The target is an SMI1/KNR4 family protein from Bacillaceae: MIHNGQRDEYIAVIENYTLLSLEEILYTWQTLKELLDGGEFEDFSEIEPIGPVKKEFWWNPRWISIATNGGGDDICIDLDPDEGGKIGKIITFWHDWEQREVIADSLEEWITATISHTDH

The starting design is an antibody Fv, with heavy (HC) and light (LC) chains each numbered sequentially: VH: EVKLVESGGGLVQPGGSLRLSCATSGFAFGYRYMAWVRQPPGKALEWLAFIKDAYKGSTTDYSASVKGRFTISRDNSQSILYLQMNTLRAEDSATYYCARVMIGRFALSYWGQGTLVTVSA VL: QVLMTQTPLSLPVSLGDQASISCRSSQSLLDSNGKSYLEWYLQKPGQSPKLLIYKESYRFSGVPDRFSGSGSGTDFTLKISRVEAEDLGVYYCFQSLHYPHTFGGGTKLEIK

Backbone model:
């Protein structure tokens, strides 16, 4: 348990993502790029990945946010995987937590799984 | 350059109120959790409260010693952190520090210079 | 509330000595990677505290490599391999896993 009391909040939020429009994808990327260029991510050394996600980035410019929970936490396409990872796999990104997790091997797989959980 | 500057300390009578400010610059304030820590003269540091960033709705938590009496808040447009202190007691006399929380951890990576609060009849 | 117990309360040294400061937590501070939510701060006389070590053993930016941290989930040690005059002051451990977050009582590193 990384954040006492906060872990339950994170779990509930991760399951409620909204897909971004193309304009929103660009805006999100630009916002994260401005934070990176401003040095906001320099006070840590490595993330805690689950799966082949490069550990030396808090946010990697080759992670493309495609969905968000509205709280700064995103679902990303990973275009720069660590060894053994598929280019284009789907990972979590938390703006305030170092966990990064591979949740699908492709966008199609992720969308299919998400539709199965939300359709009635 | 990261800067945190506390102000608003001073002499106050028991039962009184004070509002401390922490003016910040050199970082994306709205993206950072922030905290208050105090230190009574000659004693150890005491963690008081934190406030989450704007993306987490600026949710808060407090130590038991101040819960219900103190309120941490933030103005993200001005990059200012606040501590409203009500119902002050002699044991609240301390130097009060604001601190910036490390992204992804709760370590307190940068601290202000502190502001002195003295609660005395 | 998690009790953080530091020993010794005062540690007199000569410059150039190795120094070792202990911190014990009443509860486990382990994260998922086997490292603990344990930080070390130094407060020099008349100054604000400064972060030295986070995540049990990681040096914060600008901290000299003569500082090292280690631990076992409940028992933690800060070592200074060769004490310099700028290292004198009060060292605090801090746990950041359990609410409320808590400091140790401090260890004063001072000249013999």
């Amino acid at each position: 348990m990384i954040h006492n009391g906060q872990r339950d909040e994170y779990i509930a939020v991760i399951e409620n993502y909204t897909l971004l429009s193309l304009e929103e994808i660009l805006y999100t990327w630009q916002t994260l790029k401005e934070l990176l260029d401003g040095g906001e991510f320099e006070d840590f050394s490595e993330i805690e990945p689950i799966g082949p996600v490069k550990k030396e980035f808090w946010w990697n410019p080759r992670w493309i946010s495609i969905a968000t929970n509205g709280g700064g936490d995103d679902i990303c396409i990973d275009l720069d995987p660590d060894e053994g990872g598929k280019i284009g796999k789907i990972i979590t990104f938390w703006h305030d937590w170092e966990q990064r997790e591979v949740i699908a091997d492709s966008l199609e797989e992720w969308i299919t799984a998400t539709i199965s959980h939300t359709d009635h | 350059e990261v800067k945190l500057v506390e102000s608003g300390g001073g002499l106050v009578q028991p039962g009184g109120s004070l509002r401390l400010s922490c003016a910040t610059s050199g970082f994306a304030f709205g993206y950072r959790y922030m905290a208050w820590v105090r230190q009574p003269p000659g004693k150890a540091l005491e963690w008081l409260a934190f406030i989450k960033d704007a993306y987490k709705g600026s949710t808060t938590d407090y130590s038991a010693s101040v819960k219900g009496r103190f309120t941490i808040s933030r103005d993200n447009s001005q990059s200012i952190l606040y501590l409203q202190m009500n119902t002050l007691r002699a044991e609240d006399s301390a130097t009060y520090y604001c601190a910036r929380v490390m992204i992804g951890r709760f370590a307190l990576s940068y601290w202000g210079q502190g502001t002195l609060v003295t609660v005395s009849a | 509330q998690v009790l953080m117990t530091q020993t010794p309360l005062s540690l007199p040294v000569s410059l150039g000595d190795q120094a070792s400061i202990s911190c014990r937590s009443s509860q486990s501070l382990l994260d998922s990677n086997g490292k603990s939510y344990l930080e070390w701060y130094l407060q020099k006389p008349g100054q604000s505290p400064k972060l030295l070590i986070y995540k049990e053993s990681y040096r914060f930016s600008g901290v000299p490599d003569r500082f090292s941290g280690s631990g076992s989930g409940t028992d933690f040690t800060l070592k200074i391999s060769r004490v310099e005059a700028e290292d004198l002051g009060v060292y605090y451990c801090f746990q950041s896993l359990h609410y409320p977050h808590t400091f140790g009582g401090g260890t004063k590193l001072e000249i013999k």

All structures and binding effects here come from computation rather than measurement.

The heavy chain makes most of the starting contacts. HC Tyr31, Tyr55 and Lys56 surround target His95, while HC Ile103 rests against target Phe41 and Trp58. Basic side chains pair with the target's acidic Glu40, Asp43, Asp73 and Glu98.

## Round 1

How is a variant with HC Lys52Arg, HC Tyr55Trp and LC Tyr37Arg predicted to bind, compared with the start?

Result: More tightly in the model, so all three edits carry forward. HC Trp55 keeps tyrosine's contacts with target Gly71, Gly72 and His95 and also reaches Leu35. Its larger ring plausibly covers more nonpolar surface, though its share of the gain is not isolated. HC Arg52 makes no lasting contact, and LC Arg37 only grazes target Trp97 and Glu98.

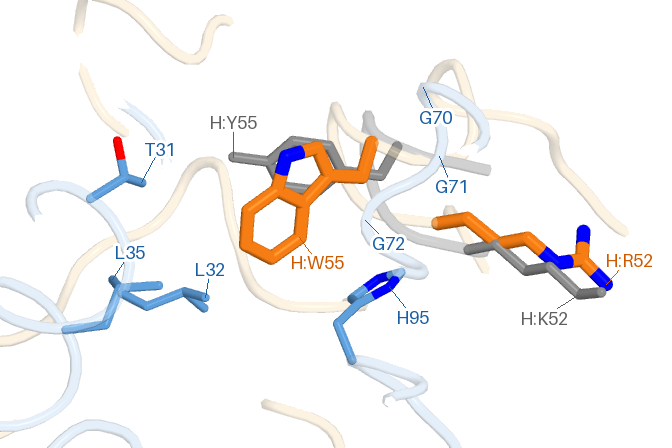
HC Tyr55Trp and Lys52Arg near target Leu35, Gly71, Gly72 and His95, with old side chains gray, new ones orange and target residues blue. Only one of the repeated predictions is pictured each time, with dashes for its possible hydrogen bonds; the text goes by what most predictions agree on, which may be fewer bonds.

## Round 2

In which direction do HC Lys56Glu, HC Gly104Leu and LC Asp31Thr push predicted binding?

Result: Downward. HC Lys56 forms a salt bridge with target Asp73, whereas glutamate puts negative charge beside both Asp73 and Asp96. Repulsion may outweigh the new packing of HC Leu104 on target Trp58 and Glu98, and of LC Thr31 on target Asp8. The pose also shifts.

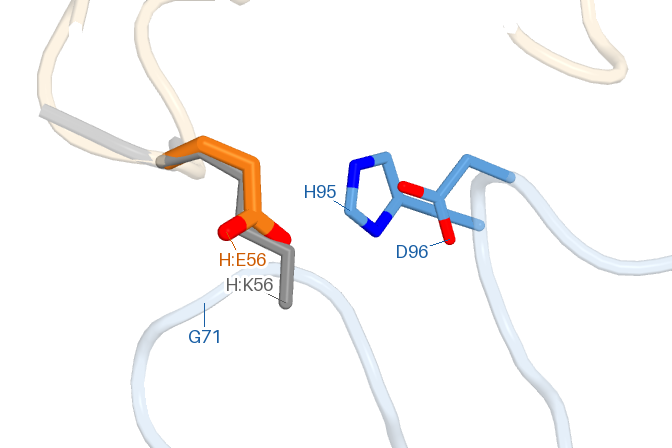
HC Lys56Glu near target Gly71, His95 and Asp96, with the old binder overlaid on the new pose.

## Round 3

Do HC Asp53Ser, HC Ser109Asn and LC Tyr54Gly make a better or a worse predicted binder?

Result: A far worse one. HC Asp53 hydrogen-bonds to target His95, which the shorter serine hardly reaches. Glycine removes the LC Tyr54 ring from target Ser45. Either loss could be responsible, since HC Asn109 keeps serine's hydrogen bond to target Asp43.

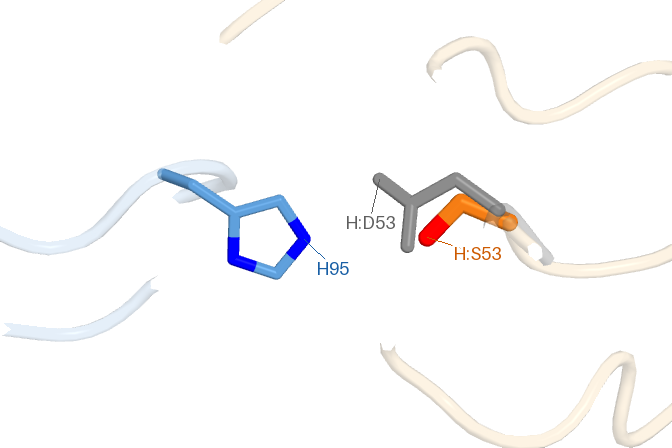
HC Asp53Ser beside target His95.

## Round 4

Is predicted binding impaired by HC Phe27Lys and HC Trp55Asn?

Result: Yes, severely, and the variant cannot be placed reliably on the target. HC Phe27 only brushes target Glu40, but HC Trp55 covers the patch from target Leu35 to His95. Small, polar asparagine is probably a poor substitute, though losing the phenylalanine could also unsettle its own loop.

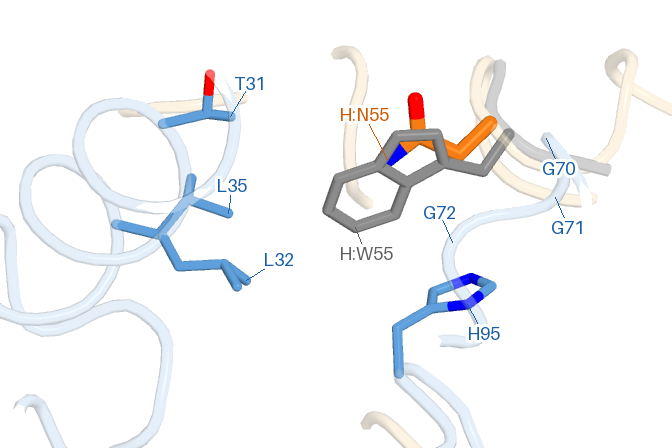
HC Trp55Asn overlaid on the earlier pose, near target Leu35, Gly71, Gly72 and His95.

## Round 5

How do HC Ile103Pro, HC Arg105Thr and HC Ser109Asn affect the computed favorability of binding?

Result: It goes down. HC Pro103 retains contact with target Phe44, Ser45 and Trp58 but loses Phe41. HC Thr105 gives up arginine's salt bridge to target Glu98, while HC Asn109 still bonds to target Asp43. Thinner nonpolar packing may contribute, as HC Trp55 also leaves target Leu35.

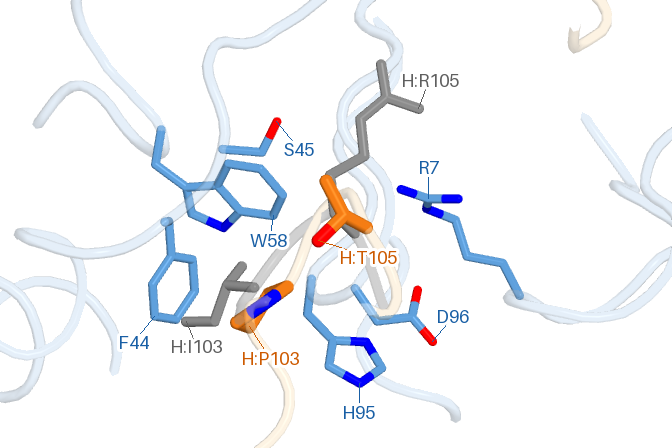
HC Ile103Pro and Arg105Thr near target Phe44, Ser45 and Trp58, with the old binder overlaid on the new pose.

## Round 6

With HC Ala28Ile and LC Asn33Ser, how does modelled binding compare with the best design so far?

Result: It is weaker. HC Ile28 keeps alanine's backbone bond to target Glu40 and adds contact with Leu35, while LC position 33 stays marginal. The cost may lie elsewhere: HC Met102 and Ile103 lose target Phe44, and HC Ser109 loses its bond to target Asp43.

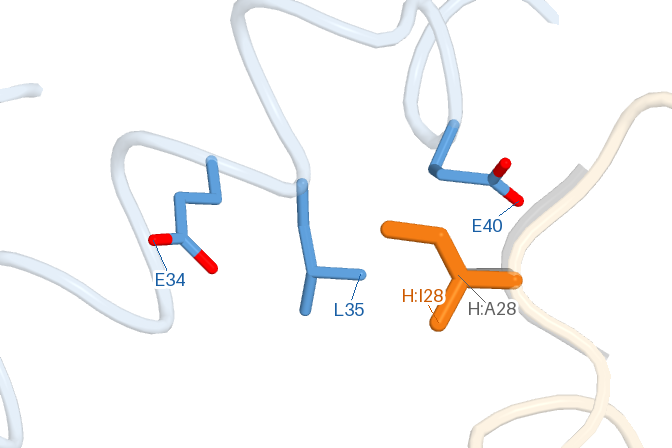
HC Ala28Ile near target Glu34, Leu35 and Glu40.

## Round 7

Which way do HC Arg32Gly, HC Ile103Pro and LC Phe60Gln move predicted binding?

Result: Sharply downward, leaving no trustworthy pose. The edits remove HC Arg32's salt bridge to target Asp43, the LC Phe60 ring beside that aspartate, and the isoleucine lying against target Phe41, Phe44 and Trp58. Weakening neighboring anchors together probably leaves too little support.

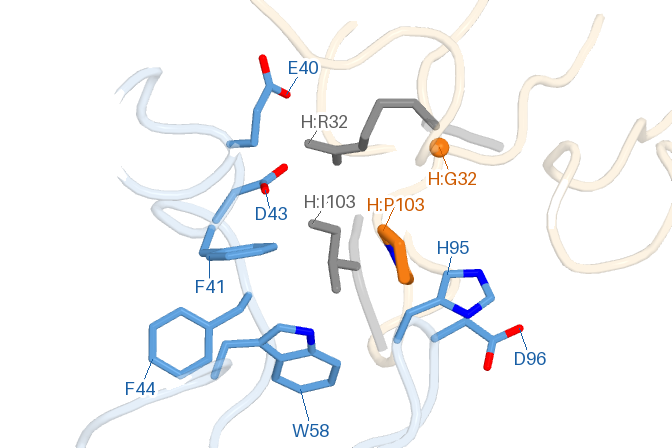
HC Ile103Pro and Arg32Gly overlaid on the earlier pose, near target Glu40, Phe41, Asp43, Phe44 and Trp58.

## Round 8

Is the predicted binder better or worse with HC Tyr33Asp, HC Tyr110Met and LC Asn33Gly?

Result: Far worse, and its placement is uncertain. HC Tyr33 lies against target Asp96 and hydrogen-bonds to it, whereas an aspartate would likely repel it. That makes this edit the main suspect, because HC Tyr110 and LC Asn33 scarcely meet the target.

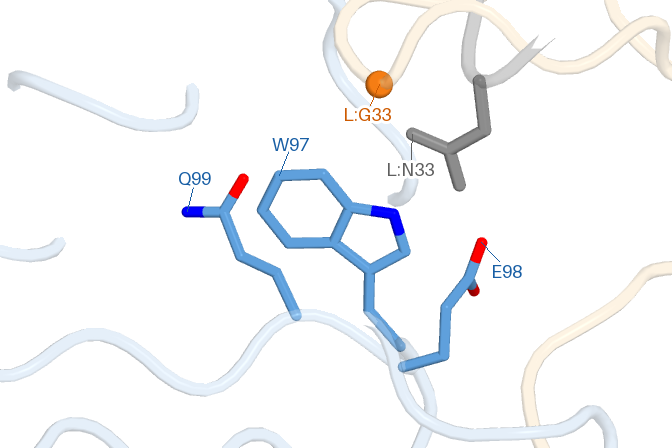
LC Asn33Gly near target Trp97, Glu98 and Gln99.

## Round 9

Do HC Ser109Asn and LC Asn33Leu impair predicted binding?

Result: No, they enhance it, and both carry forward. Where LC Asn33 only skims the surface, leucine packs against target Glu48, Trp97, Glu98 and Gln99. A nonpolar side chain suits the tryptophan ring and the carbon stems of its neighbors. Leucine is the likelier contributor, since HC position 109 bonds to target Asp43 either way.

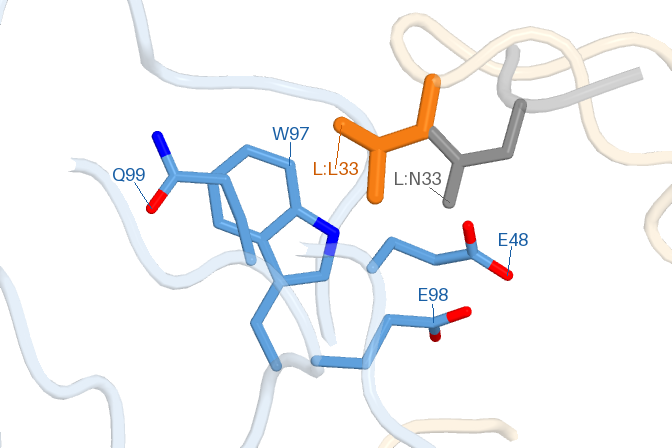
LC Asn33Leu near target Glu48, Trp97, Glu98 and Gln99.

## Round 10

What happens to the computed favorability of binding with HC Ile103Val, LC Tyr54Phe and LC Leu97Gln?

Result: It is about unchanged, and the edits are not kept. HC Val103 holds target Trp58 but loses Phe41. LC Phe54 replaces tyrosine's hydrogen bonds to target Ser45 with packing, and LC position 97 stays out of contact. A new bond from LC Lys55 to the backbone of target Glu46 may offset the losses.

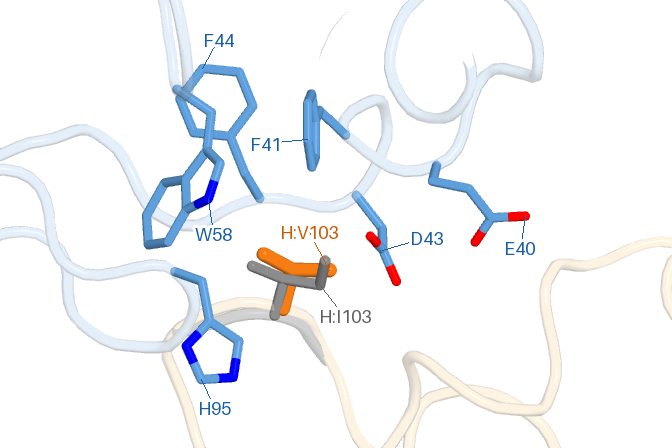
HC Ile103Val near target Phe41, Phe44 and Trp58.

## Round 11

How is a variant with HC Tyr33Ser and HC Arg105Lys expected to bind, relative to the best design so far?

Result: More weakly. HC Lys105 preserves arginine's salt bridge to target Glu98, but HC Ser33 loses tyrosine's packing and hydrogen bond with target Asp96. As in round 8, this suggests that the tyrosine's reach matters.

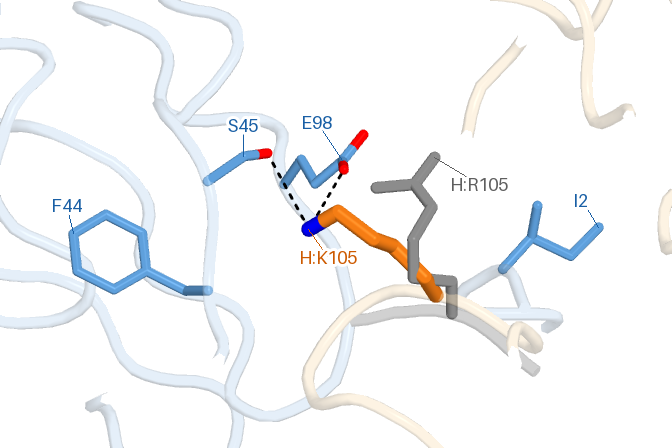
HC Arg105Lys near target Phe44, Ser45 and Glu98.

## Round 12

Where do LC Ser32Gly, LC Lys35Gly and LC Tyr58Thr send predicted binding?

Result: Downward, with a shifted pose. LC Lys35 loses its salt bridge to target Glu48, probably the main cost. Light contacts also disappear, those of LC Ser32 with target Trp97 and of LC Tyr58 with target Ser45, Glu46 and Glu48.

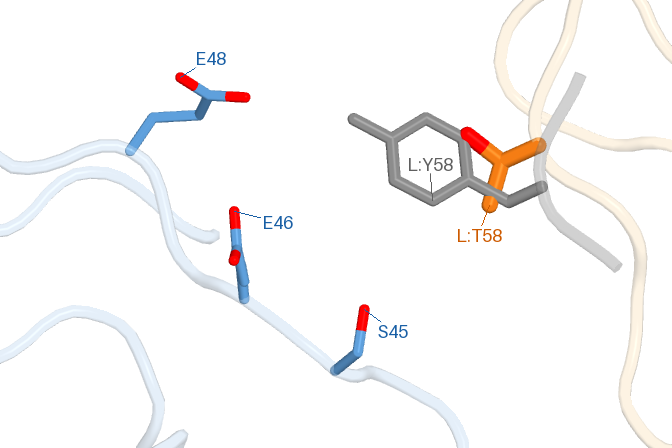
LC Tyr58Thr near target Ser45, Glu46 and Glu48.

## Round 13

Do HC Phe27Asn, HC Tyr31Ala and LC Arg37Phe yield a better or a worse binder in the model?

Result: A much worse one, with no dependable pose. Alanine is likely too small to replace HC Tyr31 against target Thr31 and Leu35. The other two positions make little contact, although HC Phe27 is also replaced in round 4 and may support its loop.

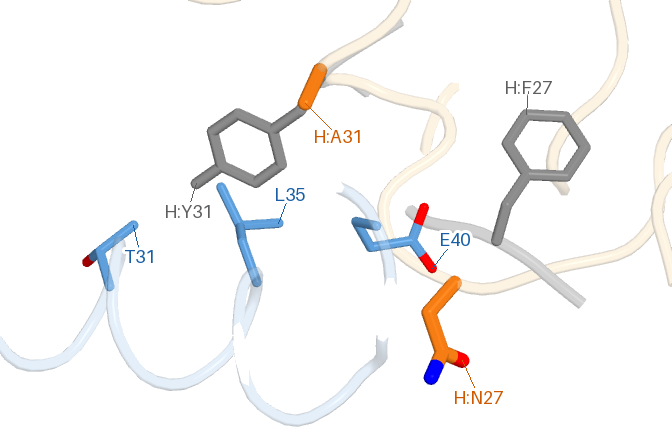
HC Phe27Asn and Tyr31Ala near target Thr31, Leu35 and Glu40.

## Round 14

Is computed binding impaired by HC Arg105Ile and LC Phe60Met?

Result: No, it is roughly preserved, though neither edit is kept. HC Ile105 trades the salt bridge to target Glu98 for packing on Ser45, and LC Met60 loses phenylalanine's contact with target Asp43. Neither original contact appears essential here.

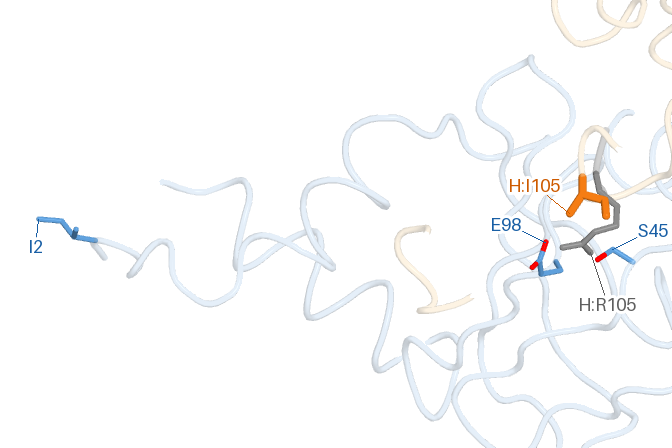
HC Arg105Ile near target Ile2, Ser45 and Glu98.

## Round 15

How do HC Gly57Arg, HC Ser58Gly and HC Ile103Met change the predicted favorability of binding?

Result: It goes up, and all three are kept. HC Met103 retains isoleucine's contacts with target Phe41 and Trp58, adding Phe44 and a backbone hydrogen bond with Ser45. Its long, flexible side chain plausibly fits these rings better. HC Arg105 meanwhile leaves target Glu98 for Trp97. HC positions 57 and 58 make no stable contact before or after, but could act indirectly.

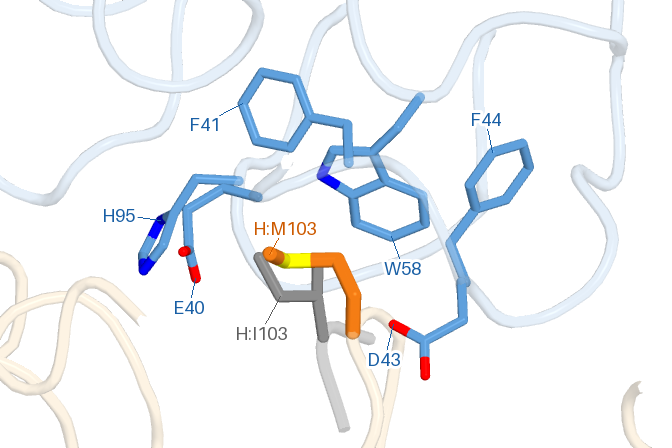
HC Ile103Met near target Phe41, Phe44 and Trp58.

## What this target wants

The best design combines the edits of rounds 1, 9 and 15, and is predicted to bind far better than the start, with a confidently modelled interface: VH: EVKLVESGGGLVQPGGSLRLSCATSGFAFGYRYMAWVRQPPGKALEWLAFIRDAWKRGTTDYSASVKGRFTISRDNSQSILYLQMNTLRAEDSATYYCARVMMGRFALNYWGQGTLVTVSA VL: QVLMTQTPLSLPVSLGDQASISCRSSQSLLDSLGKSRLEWYLQKPGQSPKLLIYKESYRFSGVPDRFSGSGSGTDFTLKISRVEAEDLGVYYCFQSLHYPHTFGGGTKLEIK

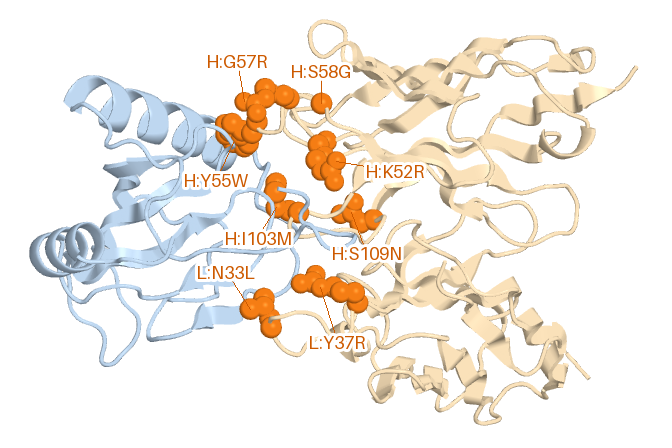
The final complex, with the target pale blue, the binder pale orange and side chains that differ from the start as orange spheres.

Because edits come in groups, preferences at single positions are inferences. The predictions favor substantial nonpolar side chains at three sites: tryptophan at HC 55 over target Leu35, Gly71, Gly72 and His95; methionine at HC 103 among target Phe41, Phe44 and Trp58; and leucine at LC 33 beside target Trp97.

Around these, they favor keeping HC Tyr31 against target Leu35, HC Tyr33 bonded to target Asp96, HC Asp53 bonded to target His95, and an aromatic ring at LC 54. Positive charge suits the acidic surface, with HC Arg32, HC Lys56 and LC Lys35 meeting target Glu40, Asp73 and Glu48 respectively. The salt bridge from HC 105 appears dispensable.

The predictions argue against adding negative charge near target Asp73 or Asp96, cutting the contacting tyrosines or tryptophan down to small residues, placing proline at HC 103, or putting a polar residue in place of HC Phe27.